The target is an aldolase from Elstera, possibly a single domain of it: MTKFEDRERAFEAHFALEQDQLFRAMVRRDKLFGLWAAERMGLPAAEADMYAKGLIDYDIEHPGDEDILERVADDLAARGVHADLPQLRVELDRLHAVAKSEILGQQA

The starting binder is a nanobody: QVQLQESGGGLVQPGGSLRLSCAASGSTDSILAMGWYRQPPGKQREWVATIVDGHPTKYADSVKGRFAISRDNAKNTVYLQMNDLKPEDTAVYYCNADTILGPSWGQGTQVTVSS

Predicted starting complex, target first:
Amino acid sequence: MTKFEDRERAFEAHFALEQDQLFRAMVRRDKLFGLWAAERMGLPAAEADMYAKGLIDYDIEHPGDEDILERVADDLAARGVHADLPQLRVELDRLHAVAKSEILGQQA
Amino acid sequence: QVQLQESGGGLVQPGGSLRLSCAASGSTDSILAMGWYRQPPGKQREWVATIVDGHPTKYADSVKGRFAISRDNAKNTVYLQMNDLKPEDTAVYYCNADTILGPSWGQGTQVTVSS
Repeated sequence: MTKFEDRERAFEAHFALEQDQLFRAMVRRDKLFGLWAAERMGLPAAEADMYAKGLIDYDIEHPGDEDILERVADDLAARGVHADLPQLRVELDRLHAVAKSEILGQQA
Repeated sequence: QVQLQESGGGLVQPGGSLRLSCAASGSTDSILAMGWYRQPPGKQREWVATIVDGHPTKYADSVKGRFAISRDNAKNTVYLQMNDLKPEDTAVYYCNADTILGPSWGQGTQVTVSS
């Protein structure tokens, strides 16, 4: 195995790890966002966990941030909670950064 | 808190098979994802496979078609079935659980593929 072939293998392994980390960060972000939204809806702990799990399933089946934001806005509105889409996007982005940081920290 | 305990590692000839187990205990309801990583001798830890309930399993290209990850939710146990093992698969294999409070790692189990 040459030095070049060793470096190429290492790069491919890092790329695969990064793709898995992005997937895990999305799952974690959706859990955090679902729990945050459930708190605003006043859901008890068991219902909050169920809501957040359902949001994870929804996002994976419907890729794209717009779909998850619209789902949560609709759910909040159904509970009579004011849902400002710009504020929801700020919170989702904040939780995405938190989730990415937590996932990437596992590799240290 | 989630605790992970791996088992099933050992010495096997090229072309052979092993099944790794990772039993989770504690706050297992907090688990978001589980997976397997490996650290070959003198190299950095590599991702192997990931399982999230209700979704297709994911694999590194180097093991695709040879390894299968599965989960028994009743036992809170994740398995890694490793077939057609090659010397390059020699590594310490680690189980990982991603939880809302942070990651949890097993102690690792040695897999050695040698004649």

The site is helical. The target offers a basic patch at R24, R28 and K31, acidic groups at D20, D49, D57 and E61, and hydrophobic side chains including L17, F23, V27 and I60. At the start, the nanobody's CDR1 and CDR3 meet the basic patch, CDR2 reaches F23, D57 and I60, and framework residues Y37 and W47 rest against L17. Numbering is sequential along each chain and follows no antibody scheme.

All structures and outcomes here are computed, and none has been checked by experiment. Each round mutates the parent sequence, meaning the best nanobody so far, and is compared with it. Mutated residues belong to the binder, and the partners they touch belong to the target.

What happens with L32M and D98T, when L32 in CDR1 lies against R28 and K31, and D98 in CDR3 forms a salt bridge with R28? The variant ranks far lower, and the starting sequence stays. No reliable placement on the target emerges. Losing an acid beside the basic patch is a plausible cause, though the methionine may also contribute.

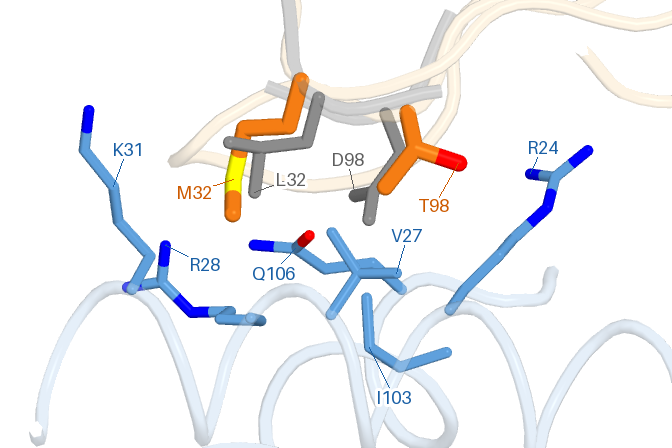
L32M and D98T are shown near target R24, R28 and K31, with old side chains gray, new ones orange and target residues blue. Each close-up shows one of several predicted models, with close polar atoms joined by dashes; the discussion ignores those that don't recur across predictions.

How do K58R and I100M fare? K58 in CDR2 rests on F23, while I100 in CDR3 has a backbone hydrogen bond to R28 and touches target K31, L32 and L35. The pair is predicted to boost binding, and both mutations enter the parent sequence. R58 keeps F23 and adds a salt bridge with D20, and M100 keeps the old contacts except L35. The added charge pair may explain the gain, but neither mutation is tested alone.

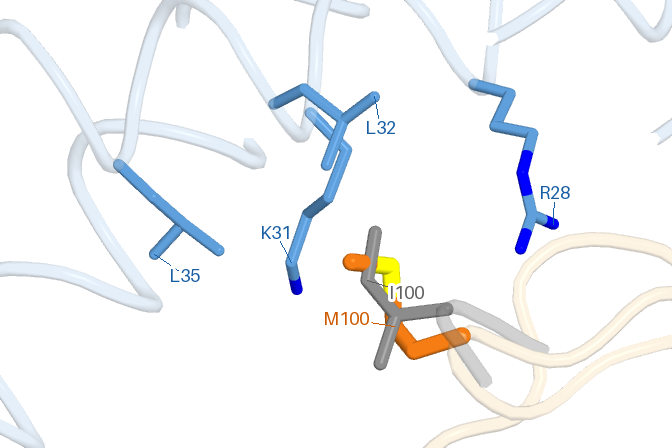
I100M is shown with target R28, K31, L32 and L35.

What follows from A33L, D98E and P103E? A33 in CDR1 has no steady partner, D98 pairs with R28, and P103 in CDR3 leans on Q106. The modelled interface improves greatly, so all three are carried forward. In a shifted pose, L33 meets V27, E98 forms salt bridges with R24, R28 and K31, and E103 pairs with R24. Binder D29 and L32 also reach K53. A longer acid and an extra negative charge probably suit the basic patch, although the new packing may share the credit.

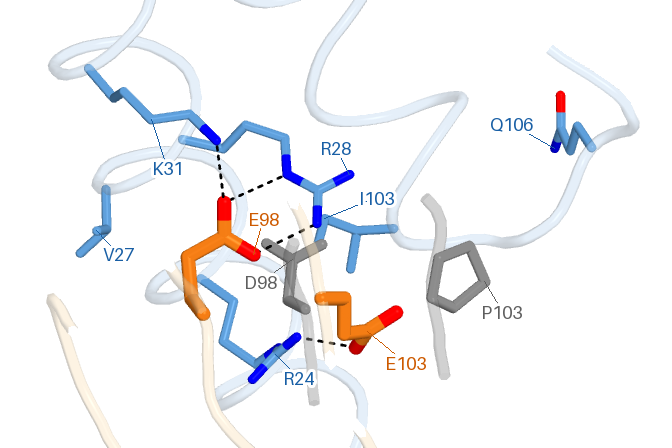
D98E and P103E appear with target R24, R28, K31 and Q106.

What do M34V and N96Y bring, given that M34 in CDR1 has no stable target contact and N96 in CDR3 hydrogen bonds to R24? This variant ranks higher and becomes the parent sequence. V34 also lacks a partner, but Y96 packs against and hydrogen bonds to both R24 and Q106. Binder L33 now meets F23 and R24, and E103 pairs with R28. The tyrosine's reach may help, though an indirect effect of V34 cannot be excluded.

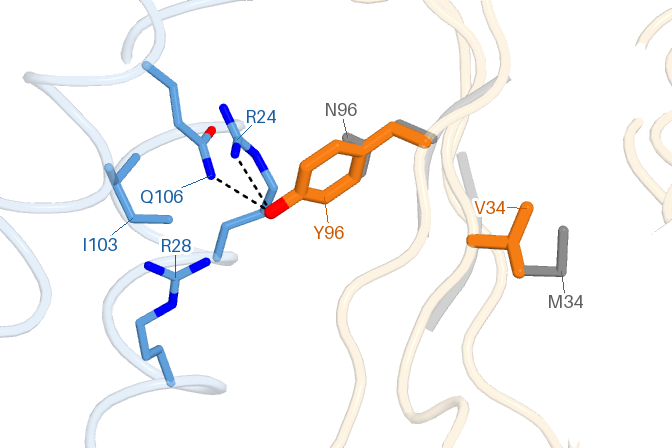
N96Y and M34V are drawn with target R24, R28, I103 and Q106.

How does the interface respond to D29N, S30I and E98W? In CDR1, D29 has a backbone hydrogen bond to K53 and S30 grazes the same lysine, while E98 now pairs with R28 and K31. It deteriorates sharply in the model, and the mutations are dropped. The binder finds no dependable pose. A bulky, neutral indole in place of the glutamate seems the likeliest cause, since it cannot form those salt bridges.

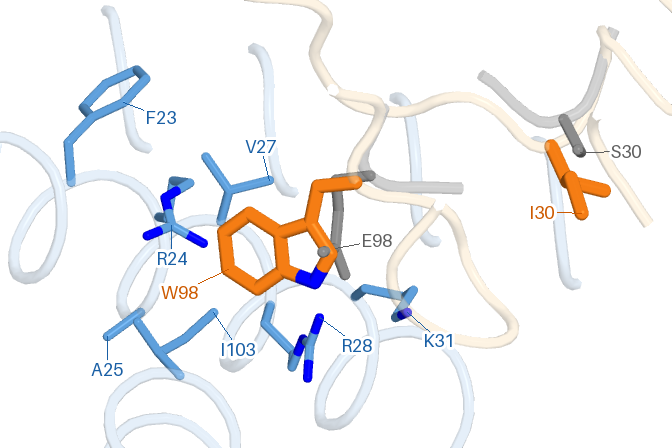
E98W and S30I are laid onto the parent's pose, with target R24, V27, R28 and K31.

Where do R58L and Y96F lead? By now R58 only packs against F23, and Y96 hydrogen bonds to R24 and Q106. Together they are predicted to diminish binding greatly, and neither is kept. L58 still touches F23, but F96, lacking the hydroxyl, retains only packing on R24. Binder L32 also leaves K31. The loss could reflect the missing arginine charge, the missing hydrogen bonds or both.

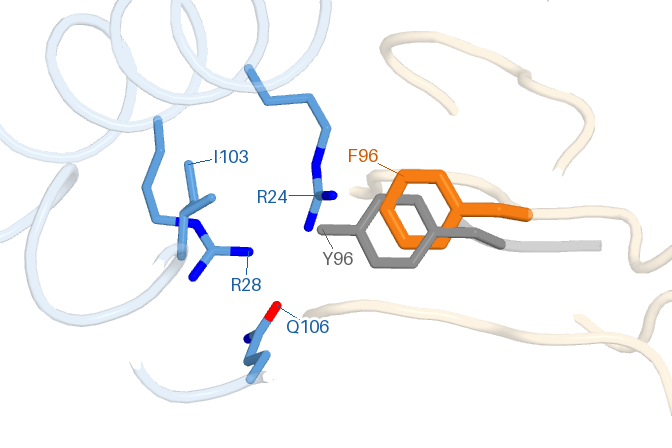
Y96F is shown among target R24, R28, I103 and Q106.

What if Y96N and M100I restore two starting residues? Y96 engages R24 and Q106, and M100 now lies against K31, L35, D49 and K53. The ranking is essentially unchanged, and the parent sequence stays. N96 has no steady contact and I100 touches only D49, while binder E103 regains its salt bridge with R24. That bridge may compensate, and the result suggests that neither Y96 nor M100 is indispensable.

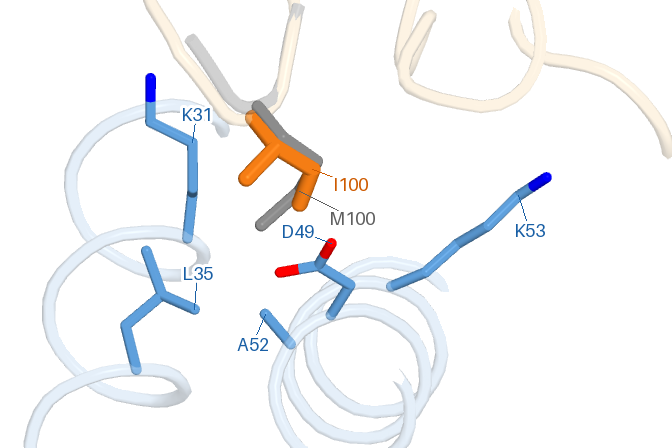
M100I appears with target K31, L35, D49 and K53.

What comes of H55R and R58I in CDR2? H55 hydrogen bonds to D57 and nestles against D57, I60 and E61, while R58 covers F23. The variant ranks far lower and is set aside. The pose shifts, leaving R55 on F23 and I60, and I58 on Q19 and F23. Despite its charge, R55 pairs with neither acid, perhaps because it is too long for the histidine's place. Removing R58 may add to the cost.

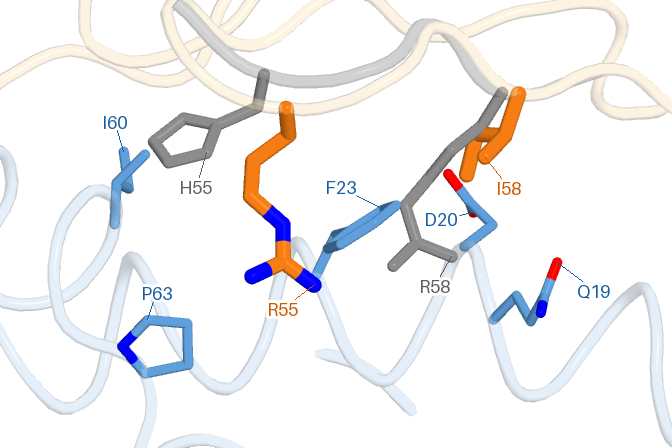
H55R and R58I are shown near target Q19, F23 and I60, with the old binder laid onto the new pose.

How do L32F and R58I turn out, when L32 sits against K31, K53 and I56, and R58 against F23? Predicted binding diminishes steeply, so the parent sequence stands. No trustworthy pose is available to inspect. The rigid ring may crowd the leucine's niche, but R58I also appears in the previous round's large loss and could be responsible.

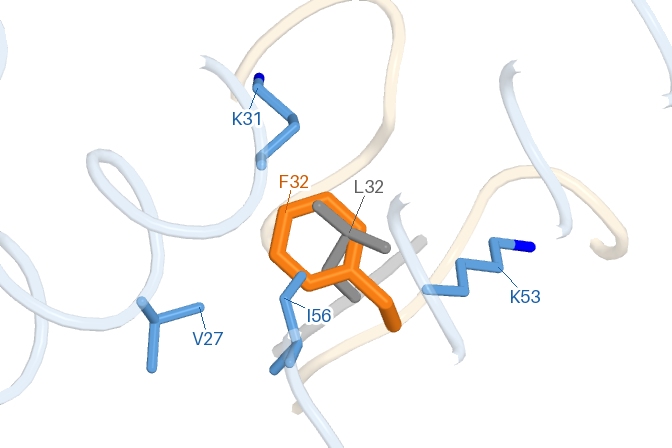
L32F is drawn with target V27, K31, K53 and I56.

What is the effect of D29Y and S30D, where D29 holds K53 through a backbone hydrogen bond and S30 only brushes it? The modelled interface holds about level, and the mutations are not adopted. Y29 keeps the bond, which apparently needs no particular side chain. D30 comes near the like-charged D49 without an evident net penalty.

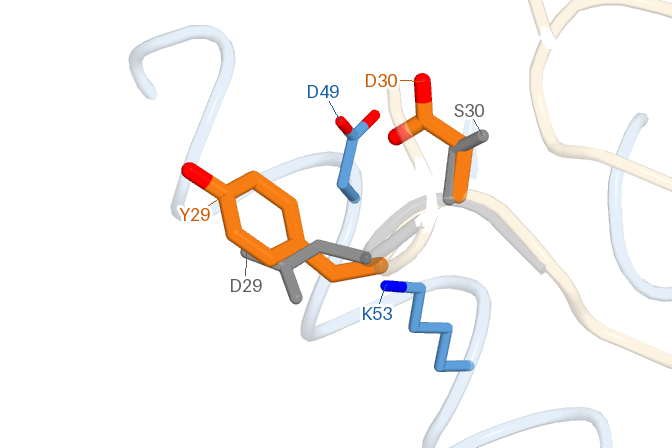
S30D and D29Y appear beside target D49 and K53.

What do H55I and T99D do? H55 contacts D57, I60 and E61, and T99 in CDR3 has a backbone hydrogen bond to K31. The modelled interface deteriorates greatly, and both are discarded. D99 preserves the backbone bond, whereas I55 settles on F23 and I60 and gives up the acids. This points to the lost D57 hydrogen bond, although a cost from D99 remains possible.

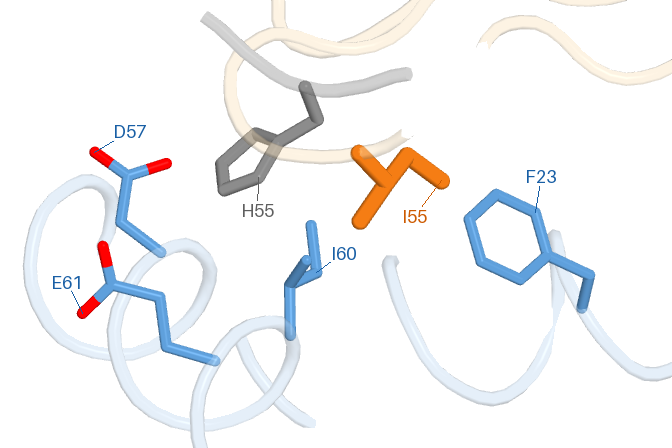
H55I is shown with target F23, D57, I60 and E61.

How does H55R combine with Y96N, replacing the residues that hydrogen bond to D57 and to R24 and Q106, respectively? The combination ranks lower and is not kept. R55 touches only F23, N96 scarcely reaches R24, and binder L33 and R58 both lose F23. Since Y96N was part of a neutral round, the arginine at 55 is the stronger suspect.

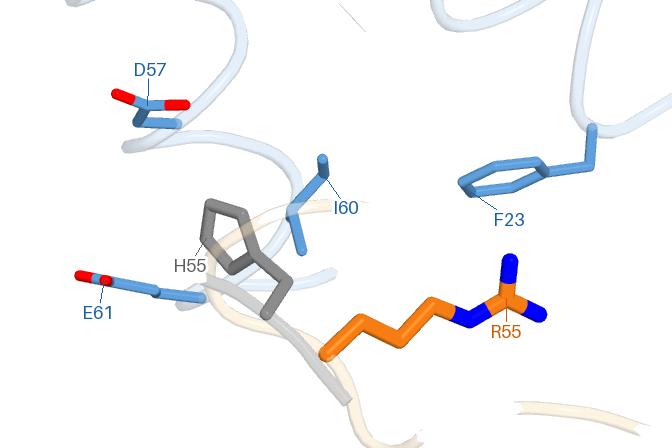
H55R is drawn near target F23, D57, I60 and E61.

What about S30P and H55Q, with S30 skimming K53 and H55 bonded to D57 beside I60 and E61? Predicted binding stays about the same, and the parent sequence is retained. P30 lightly touches D49. Q55 keeps the histidine's packing and hydrogen bonds to both D57 and E61. Glutamine probably substitutes well because it offers a hydrogen bond donor at a similar reach.

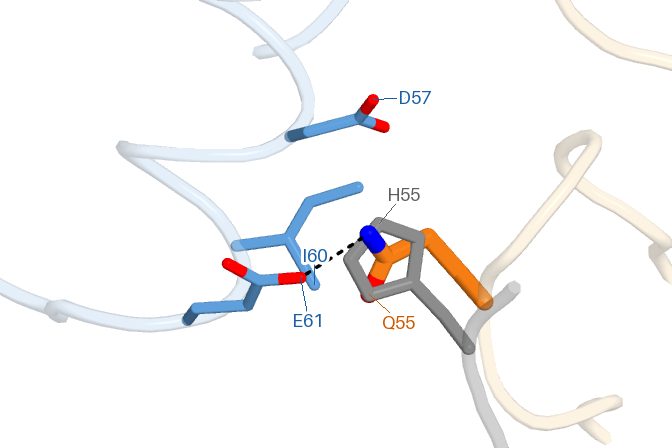
H55Q appears with target D57, I60 and E61.

What results from D29E, S30D and H55V? D29 and S30 lie at K53, and H55 at D57, I60 and E61. The trio ranks far lower and is dropped. E29 keeps the backbone bond, D30 pairs with K53 while approaching D49, and V55 retains only I60. Positions 29 and 30 have tolerated other changes, so valine's inability to hydrogen bond to the acids is the likelier explanation.

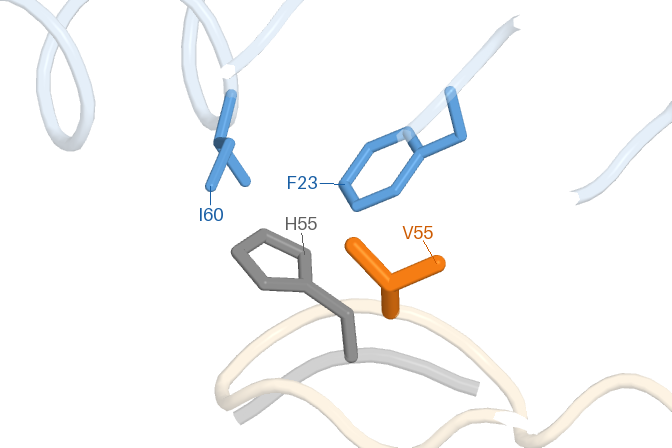
H55V is shown with target F23 and I60, with the old binder laid onto the new pose.

How does CDR3 take T99P and G102H, when T99 has a backbone hydrogen bond to K31 and G102 just grazes that lysine? The pair is predicted to diminish binding and is left behind. P99 keeps the bond, H102 finds no steady partner, and binder E98 loses its packing on R28. The contacts explain little here, though adding proline and removing glycine may restrict the loop's shape.

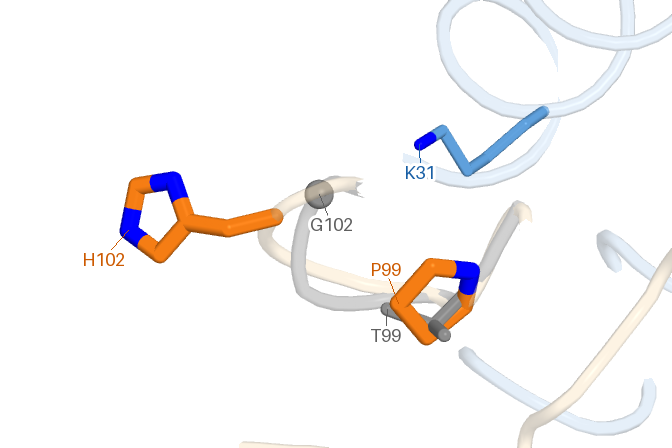
T99P and G102H are drawn with target K31.

Where do L32I, H55S and Y96N leave the design? L32 touches K31, K53 and I56, H55 bonds to D57, and Y96 bonds to R24 and Q106. The modelled interface deteriorates, and the parent sequence remains. I32 loses K53, S55 makes only a glancing contact with I60, and N96 has no stable partner. Serine is polar but probably too short to reach the acids, though the three effects cannot be separated.

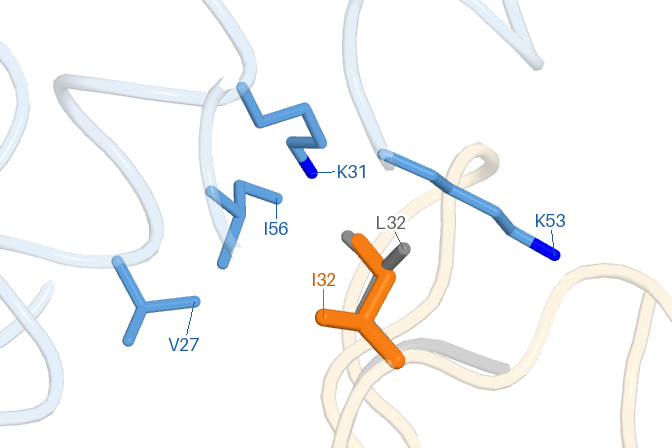
L32I appears among target V27, K31, K53 and I56.

What happens with D29Y, R58S and E98D? D29 has its backbone bond to K53, R58 rests on F23, and E98 bridges R28 and K31. The variant ranks far lower and is not adopted. Y29 keeps its bond, but S58 loses contact and D98 pairs only with R28. Framework W47 also leaves A16 and L17. As D29Y was tolerated earlier, the shorter side chains at 58 and 98 are the probable causes.

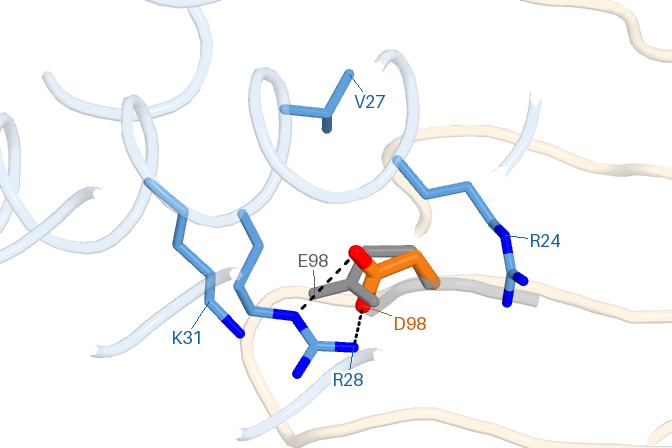
E98D is shown with target R24, V27, R28 and K31.

The best design comes from the fourth round, ranks far higher than the start, and carries A33L, M34V, K58R, N96Y, D98E, I100M and P103E: QVQLQESGGGLVQPGGSLRLSCAASGSTDSILLVGWYRQPPGKQREWVATIVDGHPTRYADSVKGRFAISRDNAKNTVYLQMNDLKPEDTAVYYCYAETMLGESWGQGTQVTVSS

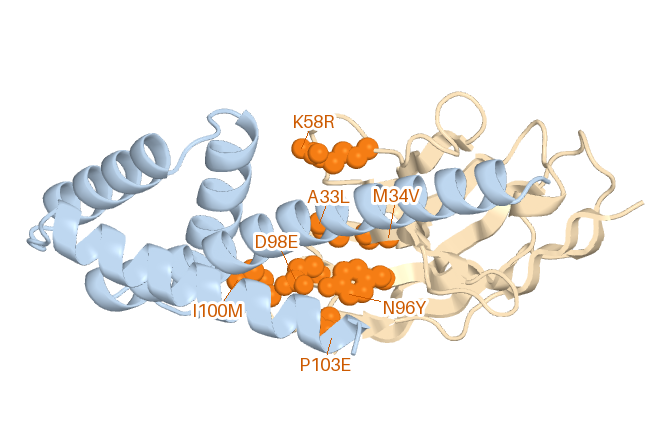
The whole final complex is shown with the target pale blue, the binder pale orange and side chains that differ from the start as orange spheres.

For this target, the predictions favor an acidic CDR3 facing R24, R28 and K31. Glutamates at binder positions 98 and 103 arrive with the largest gain, alongside leucine at 33, and every variant with threonine, tryptophan or a restored aspartate at 98 ranks far lower. Position 55 appears to need a medium-length hydrogen bond donor, histidine or glutamine, for target D57 and E61. Arginine, serine and branched hydrophobic residues there all accompany losses.

The predictions also favor keeping arginine at 58 over target F23, leucine at 32 against K31, K53 and I56, and the framework aromatics Y37 and W47 around D20, although those aromatics are never varied. Binder positions 29 and 30 look permissive, and Y96 and M100 can revert together at little predicted cost. Shorter, uncharged residues at 58 are best avoided, as is proline at 99 combined with histidine at 102. Because every round changes several residues, each of these preferences remains an inference.